Antibody Fv variants against a Parvibacter caecicola acyl-CoA synthetase

The target is acyl-CoA synthetase (AMP-forming)/AMP-acid ligase II from Parvibacter caecicola, possibly just one domain of it.

Target sequence: MTYLEEDAQRHPEKCAVEEESRSCSYGELLQLSRCVGSALAAAGARGRAVMVFMEKGIDALAVMMGALQAGAFYVPVDPHIPAERLTLIAGVLEDPIVVVSEETAGLANEAMGGGFC

Starting Fv, numbered sequentially along each chain (H: heavy, L: light; target residues are unprefixed): VH: EVQLQQSGPELVKPGASVKISCKASGYTFTDDTINWMKQSPEKSLEWIGEIYLGDSEITDNQKFKAKATLTVDKSSSTAYMQLKSLTSEDSAVYYCARGRLQYWGQGTSVTVSS VL: DIVLTQSPASLAVSLGQRATISCRASESVTKIFILALQWYQQKPGQPPKVLIYADSLLKSGVPARFSGSGSGTDFSLNIHPVEEDDIAMYFCQQNLSVPRTFGGGTKLEIK

Predicted starting complex, target first:
């Protein structure tokens, strides 16, 4: 947190994270994490686990940073785990906030019993 | 196991105030919120607000801000909601719930009649 | 405020058939992919009980014949096969933003 904030202030255009299809400057990452943190706070994240059910990358990092800013703690979850294990982990965490990516949202939905969509 | 025990039914006159209690047992009281809901006779549910048990921080529904006051007593693990200036429109079942509305108390019926 | 509109208001289904309850939100209930939609069952004289949280996660102890689906603004609760014990009111509810809001409810009856 502090290290990233210092780099964002001095070198806002400097690349902090690179994925296959996009990259993110230190300034952009900080701004994204603040948006995520505000959304998590509004969703009642304070004092709770935030399950980060997504591949490693810019969005996962922003969610983890945002969770800390909202007064929560994060639990990274391998998006390739079996559906039964996802449900079990969520149960153990007692009322977690679940955050997915576009890629993993379908997997979570399918694991829960194959709805209409 | 999580249990939320609410105070009993209230029969009150218009203009009065009532204070509903919600006592928590079976979990650590300090790291969670207690939420309050109103369920009208027509079965509609409305969220009144929540109070964080660690520091008494309140987030409320603006609709209920003048009607309801939320407090907590850490020593007794009890949250309270006071409803003031009661009218017949306030007759409802009121619920408390832990956290993100996953565990609910049994409800408290409030009847406002002349 | 995020307004949740449930349909239908009441539903009569034969035992063993499928019941589908719709919840439509006035704006997305998914923000930065936070999953914030819950479903409740309420029987007379009882508080609501959570069936589904985080859009589609089944609460521990809830029968697998209940399932939740959807995202964004359109969500569904499915009950298949419908059993006599399922006669109740059903509500959707969002935890994404303040104020927390509920759908108007759907009454399920057996034909």
């Amino acid at each position: 947190m502090t290290y990233l904030e210092e780099d964002a202030q001095r070198h806002p255009e400097k690349c902090a994270v690179e994925e296959e299809s996009r990259s993110c400057s230190y300034g952009e990452l900080l701004q994204l994490s603040r948006c995520v943190g505000s959304a998590l706070a509004a969703a009642g994240a304070r004092g709770r686990a935030v399950m980060v059910f997504m591949e490693k990358g810019i969005d996962a990092l922003a969610v983890m940073m945002g969770a800390l800013q909202a007064g929560a703690f994060y639990v990274p979850v391998d998006p390739h785990i079996p559906a039964e294990r996802l449900t079990l982990i969520a149960g153990v965490l007692e009322d977690p906030i679940v955050v997915v990516s576009e890629e993993t949202a379908g997997l979570a939905n399918e694991a829960m019993g194959g709805g209409f969509c | 196991e999580v249990q939320l025990q609410q105070s009993g039914p209230e029969l009150v006159k218009p203009g009065a105030s009532v204070k509903i209690s919600c006592k928590a047992s079976g979990y650590t009281f300090t790291d969670d919120t207690i939420n309050w809901m109103k369920q009208s006779p027509e079965k509609s549910l409305e969220w009144i607000g929540e109070i964080y048990l660690g520091d008494s921080e309140i987030t409320d529904n603006q609709k209920f801000k003048a009607k309801a006051t939320l407090t907590v007593d850490k020593s007794s693990s009890t949250a309270y909601m006071q409803l003031k200036s009661l009218t017949s429109e306030d007759s409802a079942v009121y619920y408390c719930a832990r956290g993100r509305l996953q565990y609910w108390g049994q409800g408290t019926s409030v009847t406002v009649s002349s | 405020d995020i307004v949740l509109t449930q349909s239908p208001a009441s539903l009569a289904v034969s035992l063993g058939q499928r019941a589908t309850i719709s919840c439509r939100a006035s704006e997305s209930v998914t923000k930065i992919f936070i999953l914030a939609l819950q479903w409740y069952q309420q029987k007379p004289g009882q508080p609501p009980k959570v069936l589904i949280y985080a859009d589609s996660l089944l609460k521990s102890g809830v029968p697998a014949r209940f399932s939740g689906s959807g995202s964004g603004t359109d969500f569904s609760l499915n009950i298949h096969p419908v059993e006599e014990d399922d006669i109740a009111m059903y509500f959707c509810q969002q935890n994404l933003s303040v104020p927390r809001t509920f759908g108007g409810g759907t009454k399920l009856e057996i034909k």

All structures and binding changes here come from computation, not from experiment.

1. The first swap is L:L57Y in CDR-L2, where leucine rests against M112. Binding is predicted to be impaired. No reliable pose emerges, so the cause is uncertain, though the ring may be too bulky. The starting design stays.

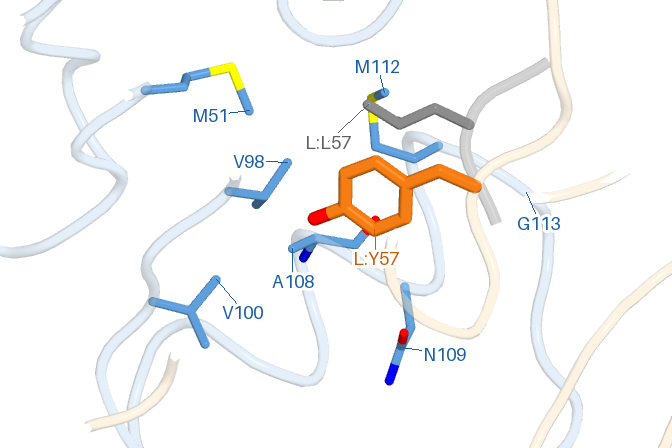
L:L57Y near V98, V100 and M112, with the old side chain gray, the new one orange and target residues blue. Dashes in these pictures mark polar contacts in a single prediction; the discussion ignores those that don't recur across predictions.

2. Next is H:Y52L in CDR-H2, where tyrosine lies against R46. The variant is predicted to bind about as strongly. Leucine keeps that contact, suggesting that a nonpolar surface beside the arginine is enough. The swap is not kept.

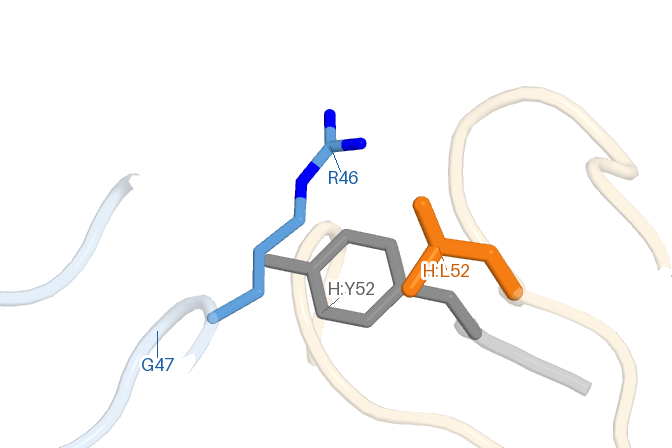
H:Y52L beside R46 and G47.

3. This step combines H:D55S, L:L35F and L:R100K. H:D55 (CDR-H2) forms a salt bridge with R46, L:L35 (CDR-L1) pairs backbones with V98 and touches V98 and V100, and L:R100 (CDR-L3) hydrogen-bonds to the A42 backbone. In the model, the trio greatly hinders binding and is dropped. The pose is unreliable; lost charge, added bulk or lysine's shorter reach could each contribute.

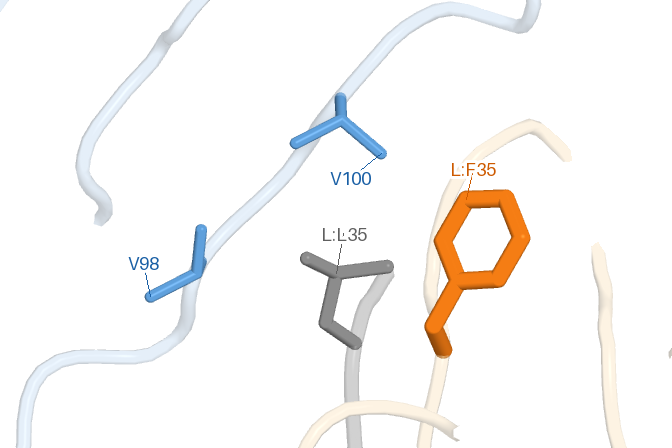
L:L35F beside V98 and V100.

4. L:D55N changes a CDR-L2 aspartate with no steady target contact. The computed effect on binding is favorable. Asparagine makes no steady contact either, but H:R100 gains a hydrogen bond to the P96 backbone, L:I34 reaches A43, and H:R98 no longer sits near the like-charged R48. The benefit looks indirect, perhaps from removing a charge. This becomes the best design so far.

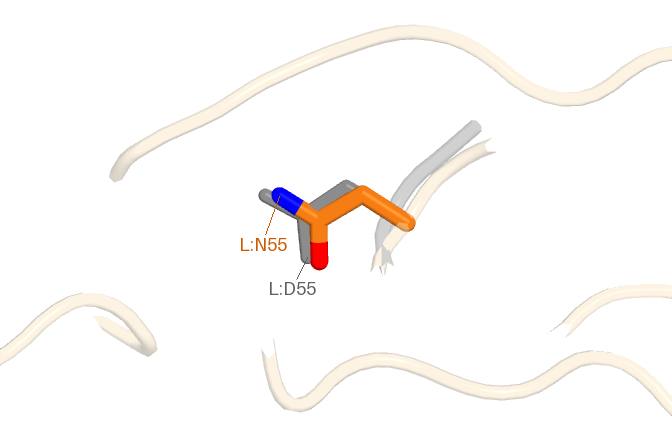
L:D55N, with no target residue close enough to draw.

5. H:D32E and L:F33K come together. H:D32 (CDR-H1) pairs with the charge of R48, while L:F33 (CDR-L1) bonds backbone to backbone with V100 and covers V100, S101 and E102. Should the binder carry both, its predicted affinity will hold roughly steady. The salt bridge and backbone bond survive a shift in pose, which may explain the tolerance, although lysine touches only V100 and L:K31 leaves A39. Neither is kept.

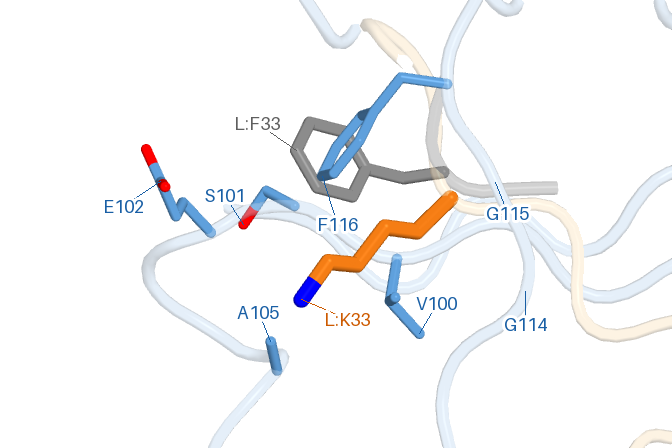
L:F33K near V100, S101 and E102.

6. L:L35I alters the leucine lying against the strand residues V98 and V100. The model has it binding the target less tightly. Isoleucine keeps the backbone bond but loses side-chain contact with V98, and L:I34 leaves A43. A new hydrogen bond from H:Y103 to E94 apparently cannot compensate. Branching closer to the backbone probably fits poorly here, and leucine stays.

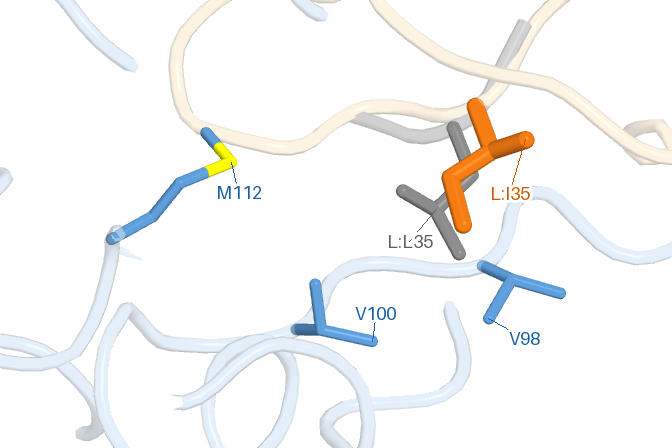
L:L35I near V98, V100 and M112.

7. L:A54L replaces a CDR-L2 alanine touching V98, and L:R100P replaces the arginine bonded to A42. Predicted binding is severely impaired, and both are discarded. With no trustworthy pose, I can only suggest that leucine crowds the strand or that proline removes the hydrogen bond and distorts CDR-L3.

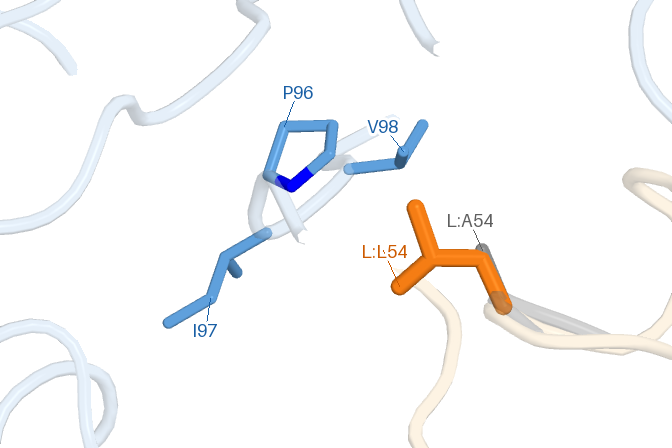
L:A54L laid onto the earlier design's pose, beside P96, I97 and V98.

8. Here the swaps are H:D55G, L:I34V and L:L35I. The old residues respectively bridge to R46, cover helix residues A39, L40 and A43 from CDR-L1, and lie along V98 and V100. The variant is expected to bind far less strongly and is set aside. No dependable pose appears. L:L35I is already unfavorable alone, and losing a salt bridge and some helix coverage may add to that.

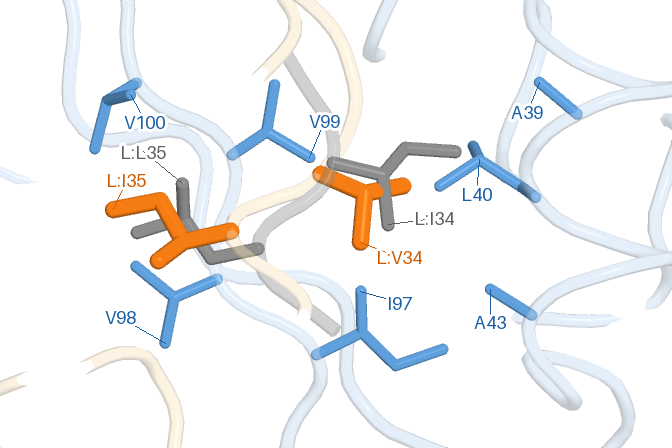
L:I34V and L:L35I near A39, L40, A43, V98 and V100.

9. H:Y52F removes a hydroxyl from the ring against R46, while L:F33Y adds one to the ring over V100, S101 and E102. For this binder, the pair is predicted to help binding. Both rings keep their contacts, and L:Y33 adds a hydrogen bond to E102. That bond is a plausible reason, though neither swap is tested alone. Both join the best design so far.

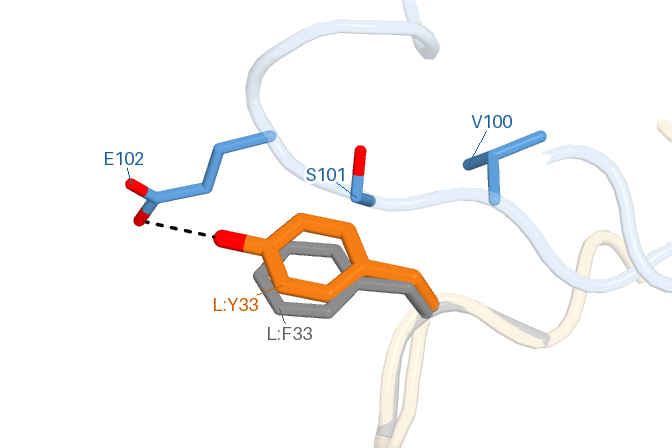
L:F33Y beside V100, S101 and E102.

10. L:Y33A, L:L58I and L:R100L change that tyrosine, a CDR-L2 leucine grazing M112, and the arginine bonded to A42. The modelled effect on binding is strongly unfavorable, so none is kept. The pose is uncertain, but alanine cannot match the ring's coverage, and a leucine side chain cannot donate arginine's hydrogen bond.

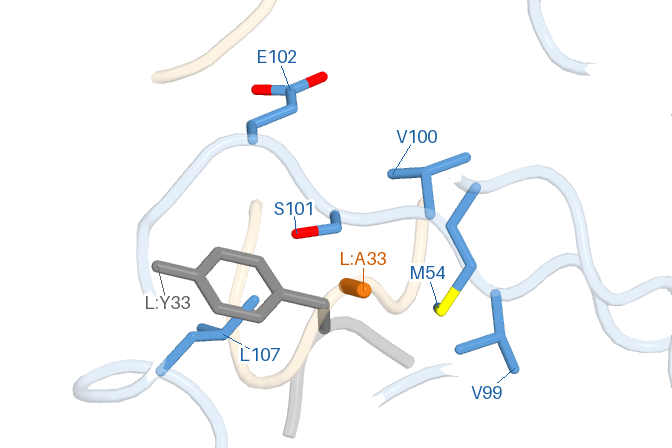
L:Y33A near V100, S101 and E102.

11. This step makes H:R100P, L:S56Y and L:N95E. H:R100 (CDR-H3) lies against R48, D95 and I97 and forms a salt bridge with D95. L:S56 (CDR-L2) touches M112, and L:N95 (CDR-L3) brushes A42 and A43. With these swaps, affinity is expected to fall sharply, and they are dropped. No convincing pose results. Losing the well-connected arginine is one suspect, alongside new bulk near M112 and new charge beside the helix.

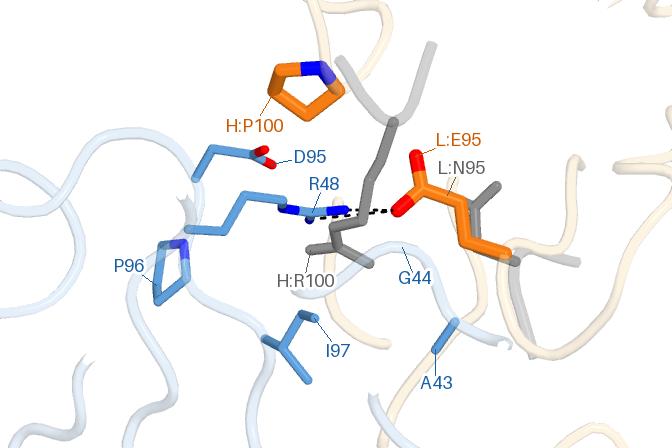
H:R100P and L:N95E near A43, R48, D95 and I97.

12. L:L35Y and L:N95V replace the leucine on V98 and V100 and the asparagine skimming A42 and A43. They leave the binder, by prediction, binding far less tightly. Yet tyrosine keeps leucine's contacts, reaches M112 and hydrogen-bonds to N109, while valine still skims the helix. The contacts don't explain the drop, and neither swap is kept.

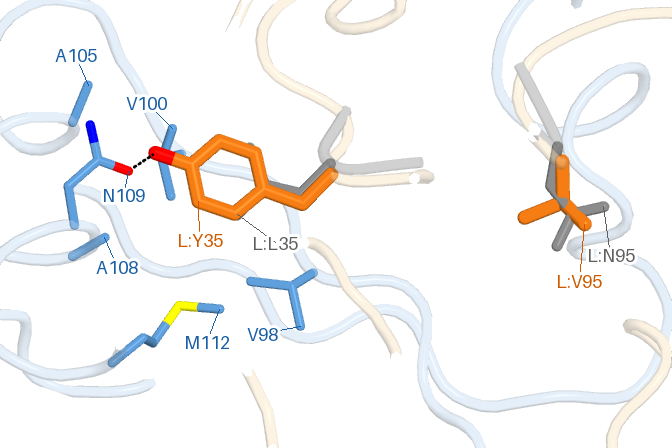
L:L35Y and L:N95V, with V98, V100, N109 and M112 among the target residues shown.

13. L:L35F now comes alone, again replacing the leucine on V98 and V100. Computed binding is impaired. The backbone bond holds, but the ring trades contact with V98 for M112. Taken with the isoleucine and tyrosine variants, this suggests that leucine's shape matters more than extra contacts. It stays.

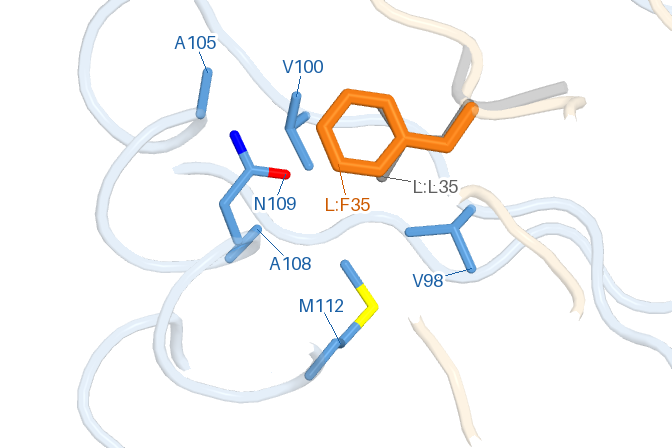
L:L35F near V98, V100 and M112.

14. The swaps are H:Q102M, L:I32G and L:Y53H. H:Q102 (CDR-H3) touches and hydrogen-bonds to D95, L:I32 (CDR-L1) rests on V36, and framework residue L:Y53 rests on P96. The variant is predicted to bind more strongly. Methionine touches D95 without the hydrogen bond, histidine only grazes A90 and P96, and glycine forms a backbone bond with G114. The pose shifts: L:K31 and L:I34 reach F116, and L:Y33 meets M112 as L:L57 leaves it. Glycine may let CDR-L1 settle against this loop, though its share is not isolated. All three enter the best design so far.

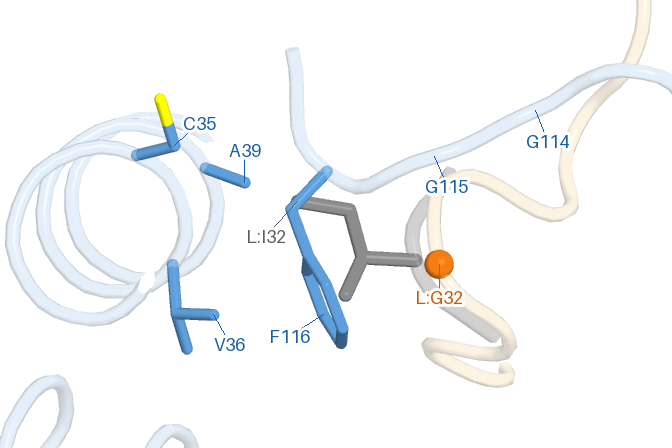
L:I32G near V36, G114, G115 and F116.

15. L:G32Y and L:R100V replace the glycine bonded to G114 and the arginine bonded to A42. In the model, the pair badly hinders binding and is rejected. Both bonds vanish: tyrosine merely brushes the target's L32, and valine has no steady contact. L:K31 also leaves F116, L:Y33 leaves M112, and H:R100 loses its backbone bond to D95. Either swap could be loosening the interface.

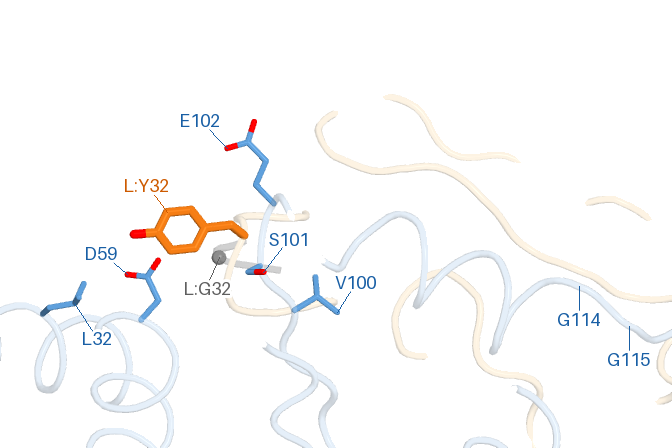
L:G32Y near the target's L32, G114 and G115.

The best design overall comes from step 14 and carries H:Y52F, H:Q102M, L:I32G, L:F33Y, L:Y53H and L:D55N. It has a confident modelled interface and is predicted to bind far better than the start.

Final sequence: VH: EVQLQQSGPELVKPGASVKISCKASGYTFTDDTINWMKQSPEKSLEWIGEIFLGDSEITDNQKFKAKATLTVDKSSSTAYMQLKSLTSEDSAVYYCARGRLMYWGQGTSVTVSS VL: DIVLTQSPASLAVSLGQRATISCRASESVTKGYILALQWYQQKPGQPPKVLIHANSLLKSGVPARFSGSGSGTDFSLNIHPVEEDDIAMYFCQQNLSVPRTFGGGTKLEIK

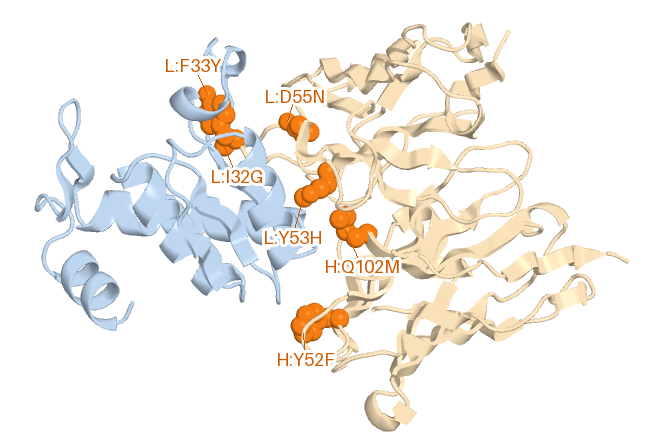
The final complex, with the target pale blue, the binder pale orange and side chains changed from the start as orange spheres.

The predictions favor a CDR-L1 that pairs its backbone with the target, through L:L35 to V98, L:Y33 to V100 and L:G32 to G114. The preferred side chains are leucine at L:35, isoleucine at L:34 against A39, L40 and F116, and glycine at L:32. Tyrosine suits L:33, although its E102 hydrogen bond is absent from the final model. Neutral asparagine beats aspartate at L:55.

On the heavy chain, they favor acids facing the target's arginines (H:D32 for R48, H:D55 and H:E57 for R46), a nonpolar surface at H:52, and H:R100 against R48, D95 and I97.

The clearest things to avoid are isoleucine or aromatics at L:35 and tyrosine at L:57. Every variant replacing L:R100, H:R100 or H:D55, or enlarging L:A54 or L:S56, also does far worse in the model. Those swaps always come with others, so keeping these residues is prudent, but their individual importance is unproven.